# A nanobody interface with a thioesterase-like domain

The site on this target, a fluoroacetyl-CoA-specific thioesterase-like domain-containing protein from the Terrabacteria group, poses a problem of mixed chemistry. Much of it is loop, with nonpolar side chains lying among charged ones, and a binder has to cover that surface while compensating for the water it strips from polar groups.

Target sequence: MALEPGLVGELEIIVSEKDTAAAIGEQFGLPAVLSTPQIVNLMETAAYTAMAPYLKEGQSSVGASINIKHLAATPIGMKVRFRAEVTAVEGRRLTFKVEAWDEVEKVAEGEHGRFIIDIKRFNDNFQKKIKSA

Starting nanobody (VHH) sequence: QVQLQESGGGLVQPGGSLRLSCAASGFTFSSYWMYWVRQAPEKGLEWVSTIRQDGSSTYYKDSVKGRFTVSRDNAKNTLYLQMNSLKPEDAAQYYCATVDTSFPPIEYRGQGTQVTVSS

Residues are numbered sequentially along each chain, without an antibody numbering scheme. All structures and outcomes are computed rather than measured, with each substitution judged by how a structure predictor rates the interface. Each design is built on the current lead, the best sequence so far, and compared with it.

## Binder position 33 in CDR1

The first design changes tryptophan 33 to histidine, and it scores below the starting nanobody. Histidine offers a smaller, more polar ring, but neither sequence is placed reliably on the target, so contacts cannot explain the difference. The starting sequence remains the current lead.

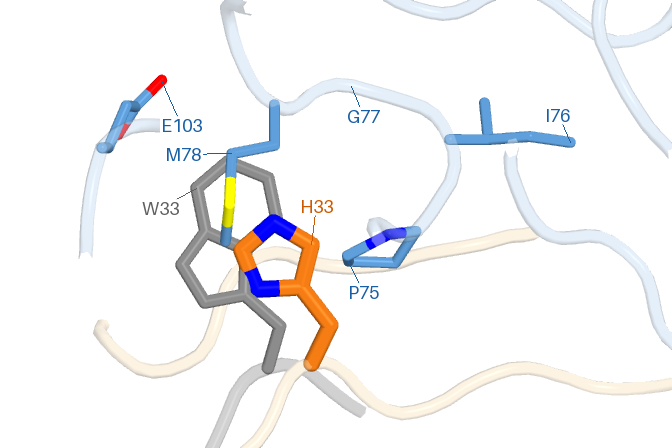
Tryptophan 33 to histidine near target Pro75 to Met78 and Glu103, with the old side chain in gray, the new one in orange and target residues in blue. Dashes in these pictures mark polar contacts in a single prediction; the discussion ignores those that don't recur across predictions.

## Binder position 101 in CDR3

With threonine 101 changed to arginine, the modelled interface improves. The nanobody now takes a defined pose, in which Arg101 forms salt bridges with target Asp102 and Glu105, hydrogen bonds to the backbone of Ala73 and lies against Val104.

Arginine plausibly suits this acidic patch because its long side chain ends in a positive group able to engage several oxygens at once. Threonine has neither the reach nor the charge. This design becomes the current lead.

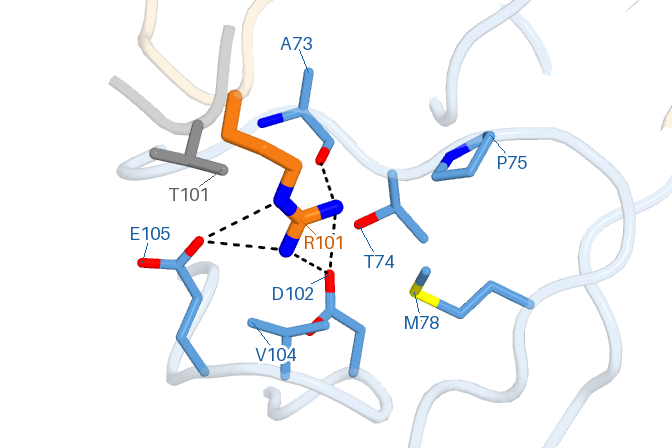
Threonine 101 to arginine, with target residues including Ala73, Asp102, Val104 and Glu105.

## CDR2 and CDR1 around target Pro75

Changing arginine 52 to tyrosine in CDR2 is predicted to strengthen binding greatly. Arg52 makes a salt bridge with target Glu103. Tyr52 gives that up, instead resting on target Pro75 and Met78 and hydrogen bonding to the backbone of Ile76 and Met78. Its neighbours adjust: binder Tyr59 trades a hydrogen bond to the backbone of target Gly77 for packing against Ile76, and binder Trp33 leaves target Gly77 and Met78.

The likely advantage is that tyrosine serves both aspects of this stretch, with a ring for the nonpolar side chains and a hydroxyl for the backbone. Tyr52 joins Arg101 in the current lead.

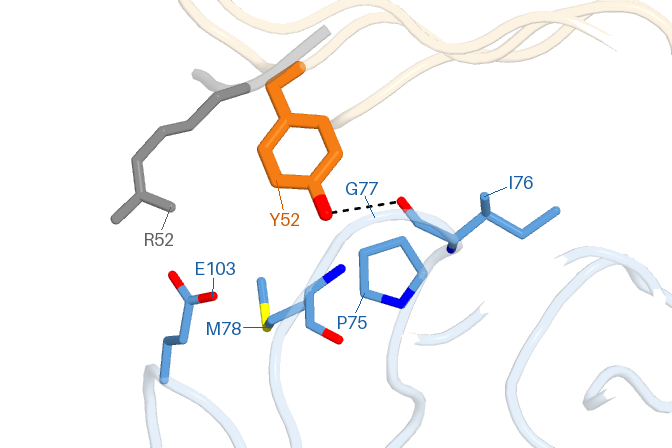
Arginine 52 to tyrosine beside target Pro75, Ile76, Gly77, Met78 and Glu103.

The next design takes tryptophan 33 to glutamate, and predicted affinity is far lower. In the current lead, Trp33 covers target Ala73 and Pro75, whereas the glutamate variant has no dependable pose. A small, charged carboxylate is probably a poor replacement for a broad ring over two nonpolar residues. Trp33 stays.

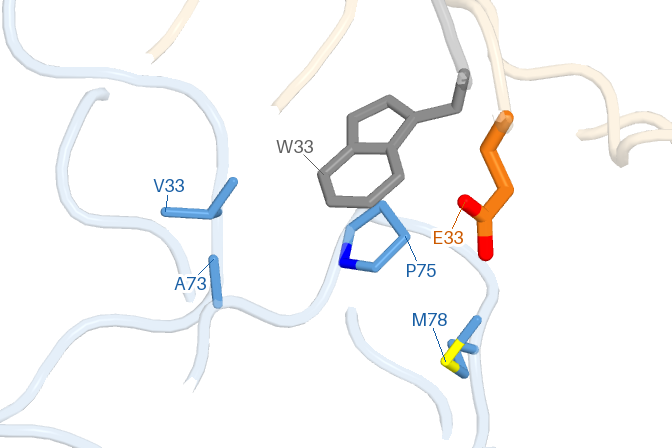
Tryptophan 33 to glutamate, shown with target Val33, Ala73, Pro75 and Met78.

When tyrosine 52 is changed to histidine, the modelled interface deteriorates sharply. His52 keeps none of tyrosine's packing or backbone hydrogen bonds and finds no lasting partner. Binder Trp33 returns to target Gly77 and Met78, and binder Tyr59 regains its bond to Gly77. Farther away, binder Tyr35 loses its packing with target Ala32, binder Leu45 its backbone hydrogen bond with target Glu26, and binder Arg101 its packing with target Glu105.

An aromatic ring alone thus seems insufficient, perhaps because histidine is too short to reach the backbone that tyrosine engages. The substitution is dropped.

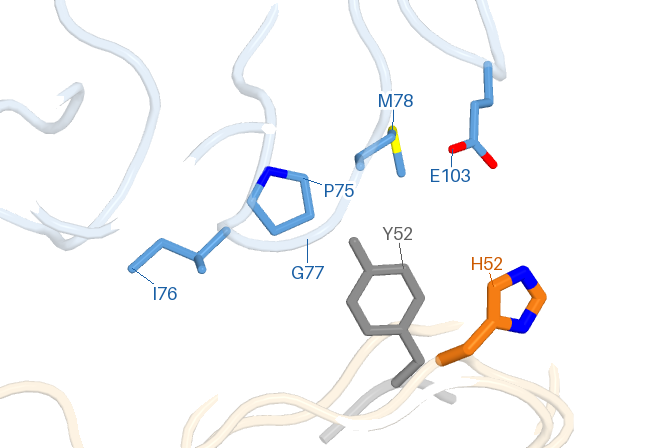
Tyrosine 52 to histidine, with target Pro75 to Met78 and Glu103.

## CDR3 along target His70 to Ala73

Changing serine 102 to threonine leaves predicted affinity essentially unchanged. Binder Ser102 only grazes target Leu71 and Ala73, and threonine grazes just Leu71, so the added methyl group appears to have little to act on. The current lead keeps serine.

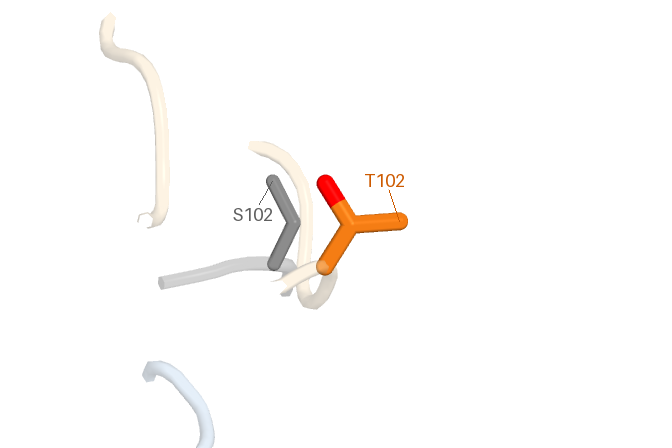
Serine 102 to threonine, with no target residue near enough to be drawn.

A design combining phenylalanine 103 to histidine with proline 105 to phenylalanine scores above the current lead. Beforehand, binder Phe103 lies against target His70 and Leu71, while Pro105 only brushes target Ala73. Afterwards, His103 has no persistent contact and Phe105 takes over the packing on His70. Binder Tyr35 also gains a hydrogen bond to the backbone of target Ala32.

Position 105 may present a ring to His70 more favourably, or removing proline may let the loop settle differently. Neither substitution is tested alone, so the gain belongs to the pair, and both are carried forward.

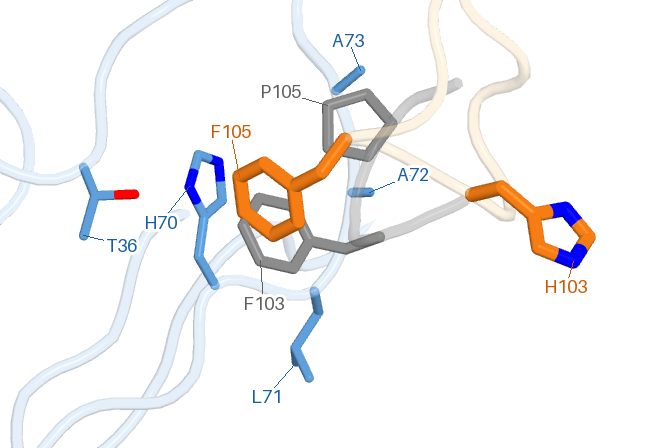
Phenylalanine 103 to histidine and proline 105 to phenylalanine, near target Thr36 and His70 to Ala73.

## Binder positions 33, 52 and 100

Pairing tryptophan 33 to aspartate with tyrosine 52 to arginine is predicted to weaken binding greatly. Asp33 still meets target Pro75 but lacks tryptophan's contact with Ala73. Arg52 only skims target Ile76, Gly77, Met78 and Glu103, in place of tyrosine's packing and hydrogen bonds. Two rings become charged groups at once, so this design cannot apportion the loss, and neither substitution is kept.

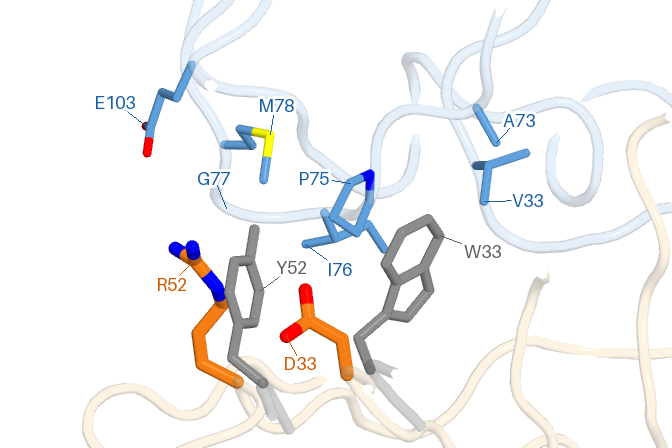
Tryptophan 33 to aspartate and tyrosine 52 to arginine, with target Val33, Ala73, Pro75 to Met78 and Glu103.

Tyrosine 52 to arginine together with aspartate 100 to glutamate, in CDR3, scores far below the current lead. Asp100 has no stable target contact, and the longer Glu100 only just reaches target Ala73. Arg52 exchanges tyrosine's contacts for a salt bridge with target Glu103.

Binder Trp33 shifts from target Ala73 to Gly77 and Met78, and binder Tyr59 bonds to the Gly77 backbone. The hydrogen bonds from binder Tyr35 and Leu45 to target Ala32 and Glu26 disappear, suggesting that the whole nanobody sits differently. The pair is not adopted.

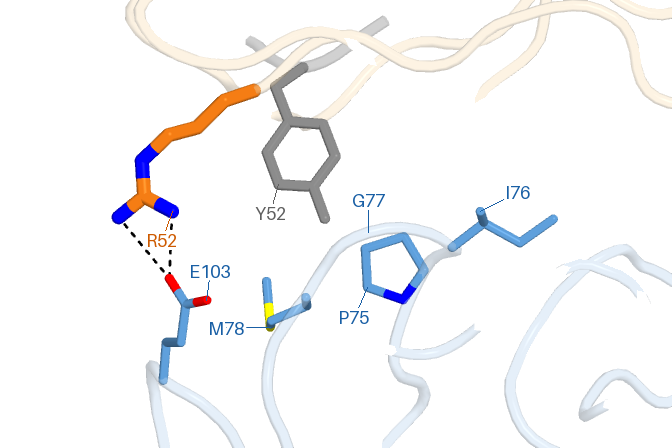
Tyrosine 52 to arginine in the paired design, beside target Pro75 to Met78 and Glu103.

Made alone, tyrosine 52 to arginine also gives much lower predicted affinity. The salt bridge with target Glu103 returns, and binder Trp33 gains target Met78 while losing Ala73. Binder Tyr35 loses its bond to target Ala32, and binder Tyr59 comes off target Ile76.

This substitution is therefore sufficient for a large loss and could account for much of the previous two. One salt bridge apparently cannot repay tyrosine's combination of packing and backbone bonding, and Tyr52 stays.

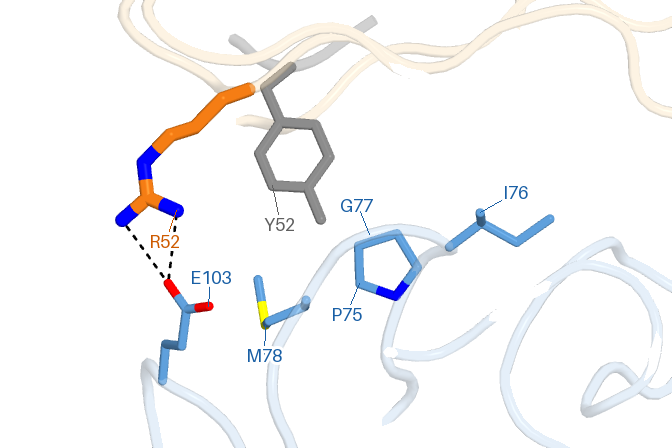
Tyrosine 52 to arginine alone, with target Pro75 to Met78 and Glu103.

## The binder surface facing target Pro75 to Met78

The modelled interface deteriorates markedly on changing tyrosine 59 to asparagine in CDR2. Tyr59 spans target Ile76 and Gly77, while Asn59 reaches only Ile76. Binder Tyr52 loses its packing on target Pro75 and its bond to Ile76, and binder Tyr35 loses its bond to target Ala32, although binder Trp33 picks up target Thr74. The larger Tyr59 may help hold its neighbours in place, and it is retained.

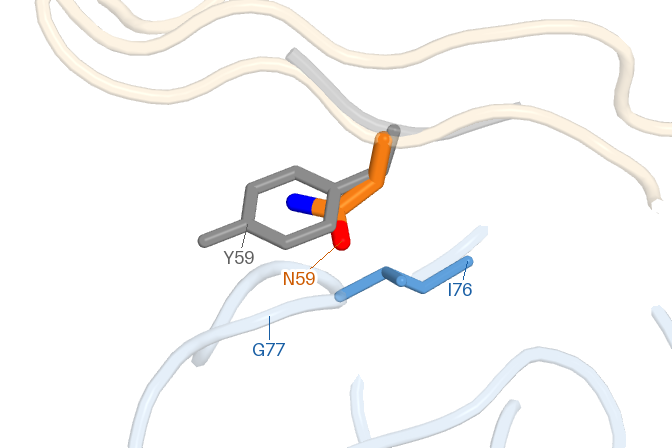
Tyrosine 59 to asparagine beside target Ile76 and Gly77.

Tyrosine 59 to leucine scores far below the current lead. Leu59 touches the same target residues, Ile76 and Gly77, so the contacts do not explain the drop. A branched side chain may fit over glycine less closely than a flat ring does, but that is conjecture. The current lead is unchanged.

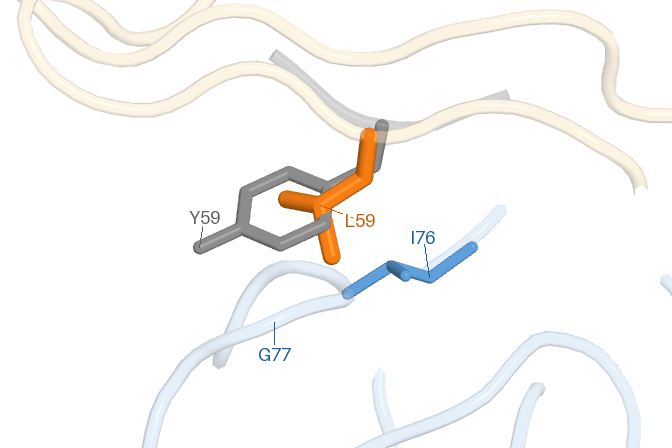
Tyrosine 59 to leucine, with target Ile76 and Gly77.

For tryptophan 33 to tyrosine combined with tyrosine 52 to lysine, predicted affinity is far lower. The original pair covers target Ala73, Pro75 and Met78, but the variant cannot be placed with confidence. Losing Tyr52 is a plausible cause, given the histidine and arginine results, and the effect of Tyr33 alone remains unknown. Both substitutions are discarded.

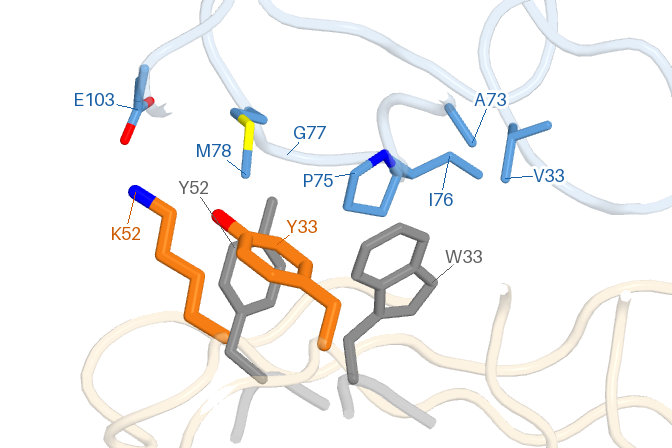
Tryptophan 33 to tyrosine and tyrosine 52 to lysine, near target Val33, Ala73, Pro75 to Met78 and Glu103.

Changing tyrosine 59 to arginine along with phenylalanine 105 to threonine is predicted to weaken binding severely. The design removes one ring from target Ile76 and Gly77 and another from target His70, and no reliable pose results. Lost packing at either place could be responsible, and neither substitution goes forward.

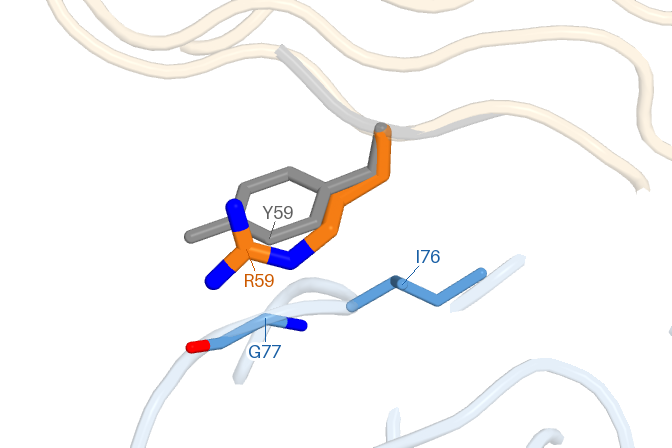
Tyrosine 59 to arginine near target Ile76 and Gly77, with the variant laid onto the earlier design's pose.

With tyrosine 59 changed to methionine, the design scores far below the current lead. Met59 still lies against target Ile76 and Gly77, and the only contact lost is between binder Arg101 and target Val104, which hardly explains so large a fall. Taken with leucine, the result suggests that nonpolar bulk cannot replace tyrosine's ring or hydroxyl. Tyr59 stays.

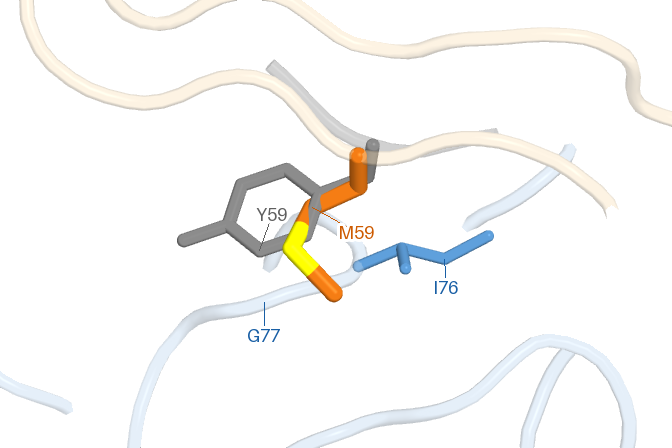
Tyrosine 59 to methionine, shown with target Ile76 and Gly77.

## The whole interface

The best design overall carries four substitutions: arginine 52 to tyrosine, threonine 101 to arginine, phenylalanine 103 to histidine and proline 105 to phenylalanine. It scores far above the starting nanobody, and its interface is predicted with confidence.

Its sequence: QVQLQESGGGLVQPGGSLRLSCAASGFTFSSYWMYWVRQAPEKGLEWVSTIYQDGSSTYYKDSVKGRFTVSRDNAKNTLYLQMNSLKPEDAAQYYCATVDRSHPFIEYRGQGTQVTVSS

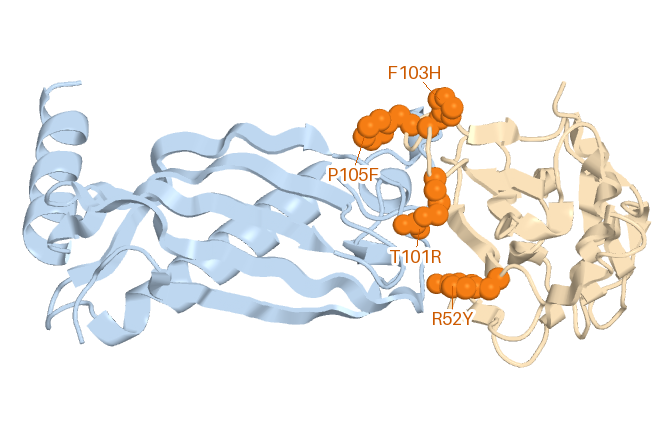
The whole complex, with the target in pale blue, the binder in pale orange and side chains that differ from the start as orange spheres.

Several unvaried binder positions support the modelled pose. In the framework, Leu45 and Arg109 bond to the target backbone at Glu26 and Gly29, respectively. Binder Trp47 covers target Glu17, Ala32 and Ile76, and binder Lys61 forms a salt bridge with Glu17. From the CDRs, Tyr35, Val99 and Glu107 meet target Pro31 to Val33, while binder Pro104 rests on target Ala72 and Ala73.

The predictions favor large aromatic side chains along target Ala73 to Met78: tryptophan at binder position 33, tyrosine at 52 to combine packing with backbone hydrogen bonds, and tyrosine at 59 over target Ile76 and Gly77. They also favor arginine at 101, facing target Asp102 and Glu105. Phenylalanine at 105 against target His70 is supported only in company with binder His103, and binder position 102 accepts serine or threonine about equally.

The choices to avoid, on these predictions, are histidine or glutamate at 33, histidine or arginine at 52 despite the salt bridge arginine offers, and asparagine, leucine or methionine at 59, even where they touch the same target residues as tyrosine.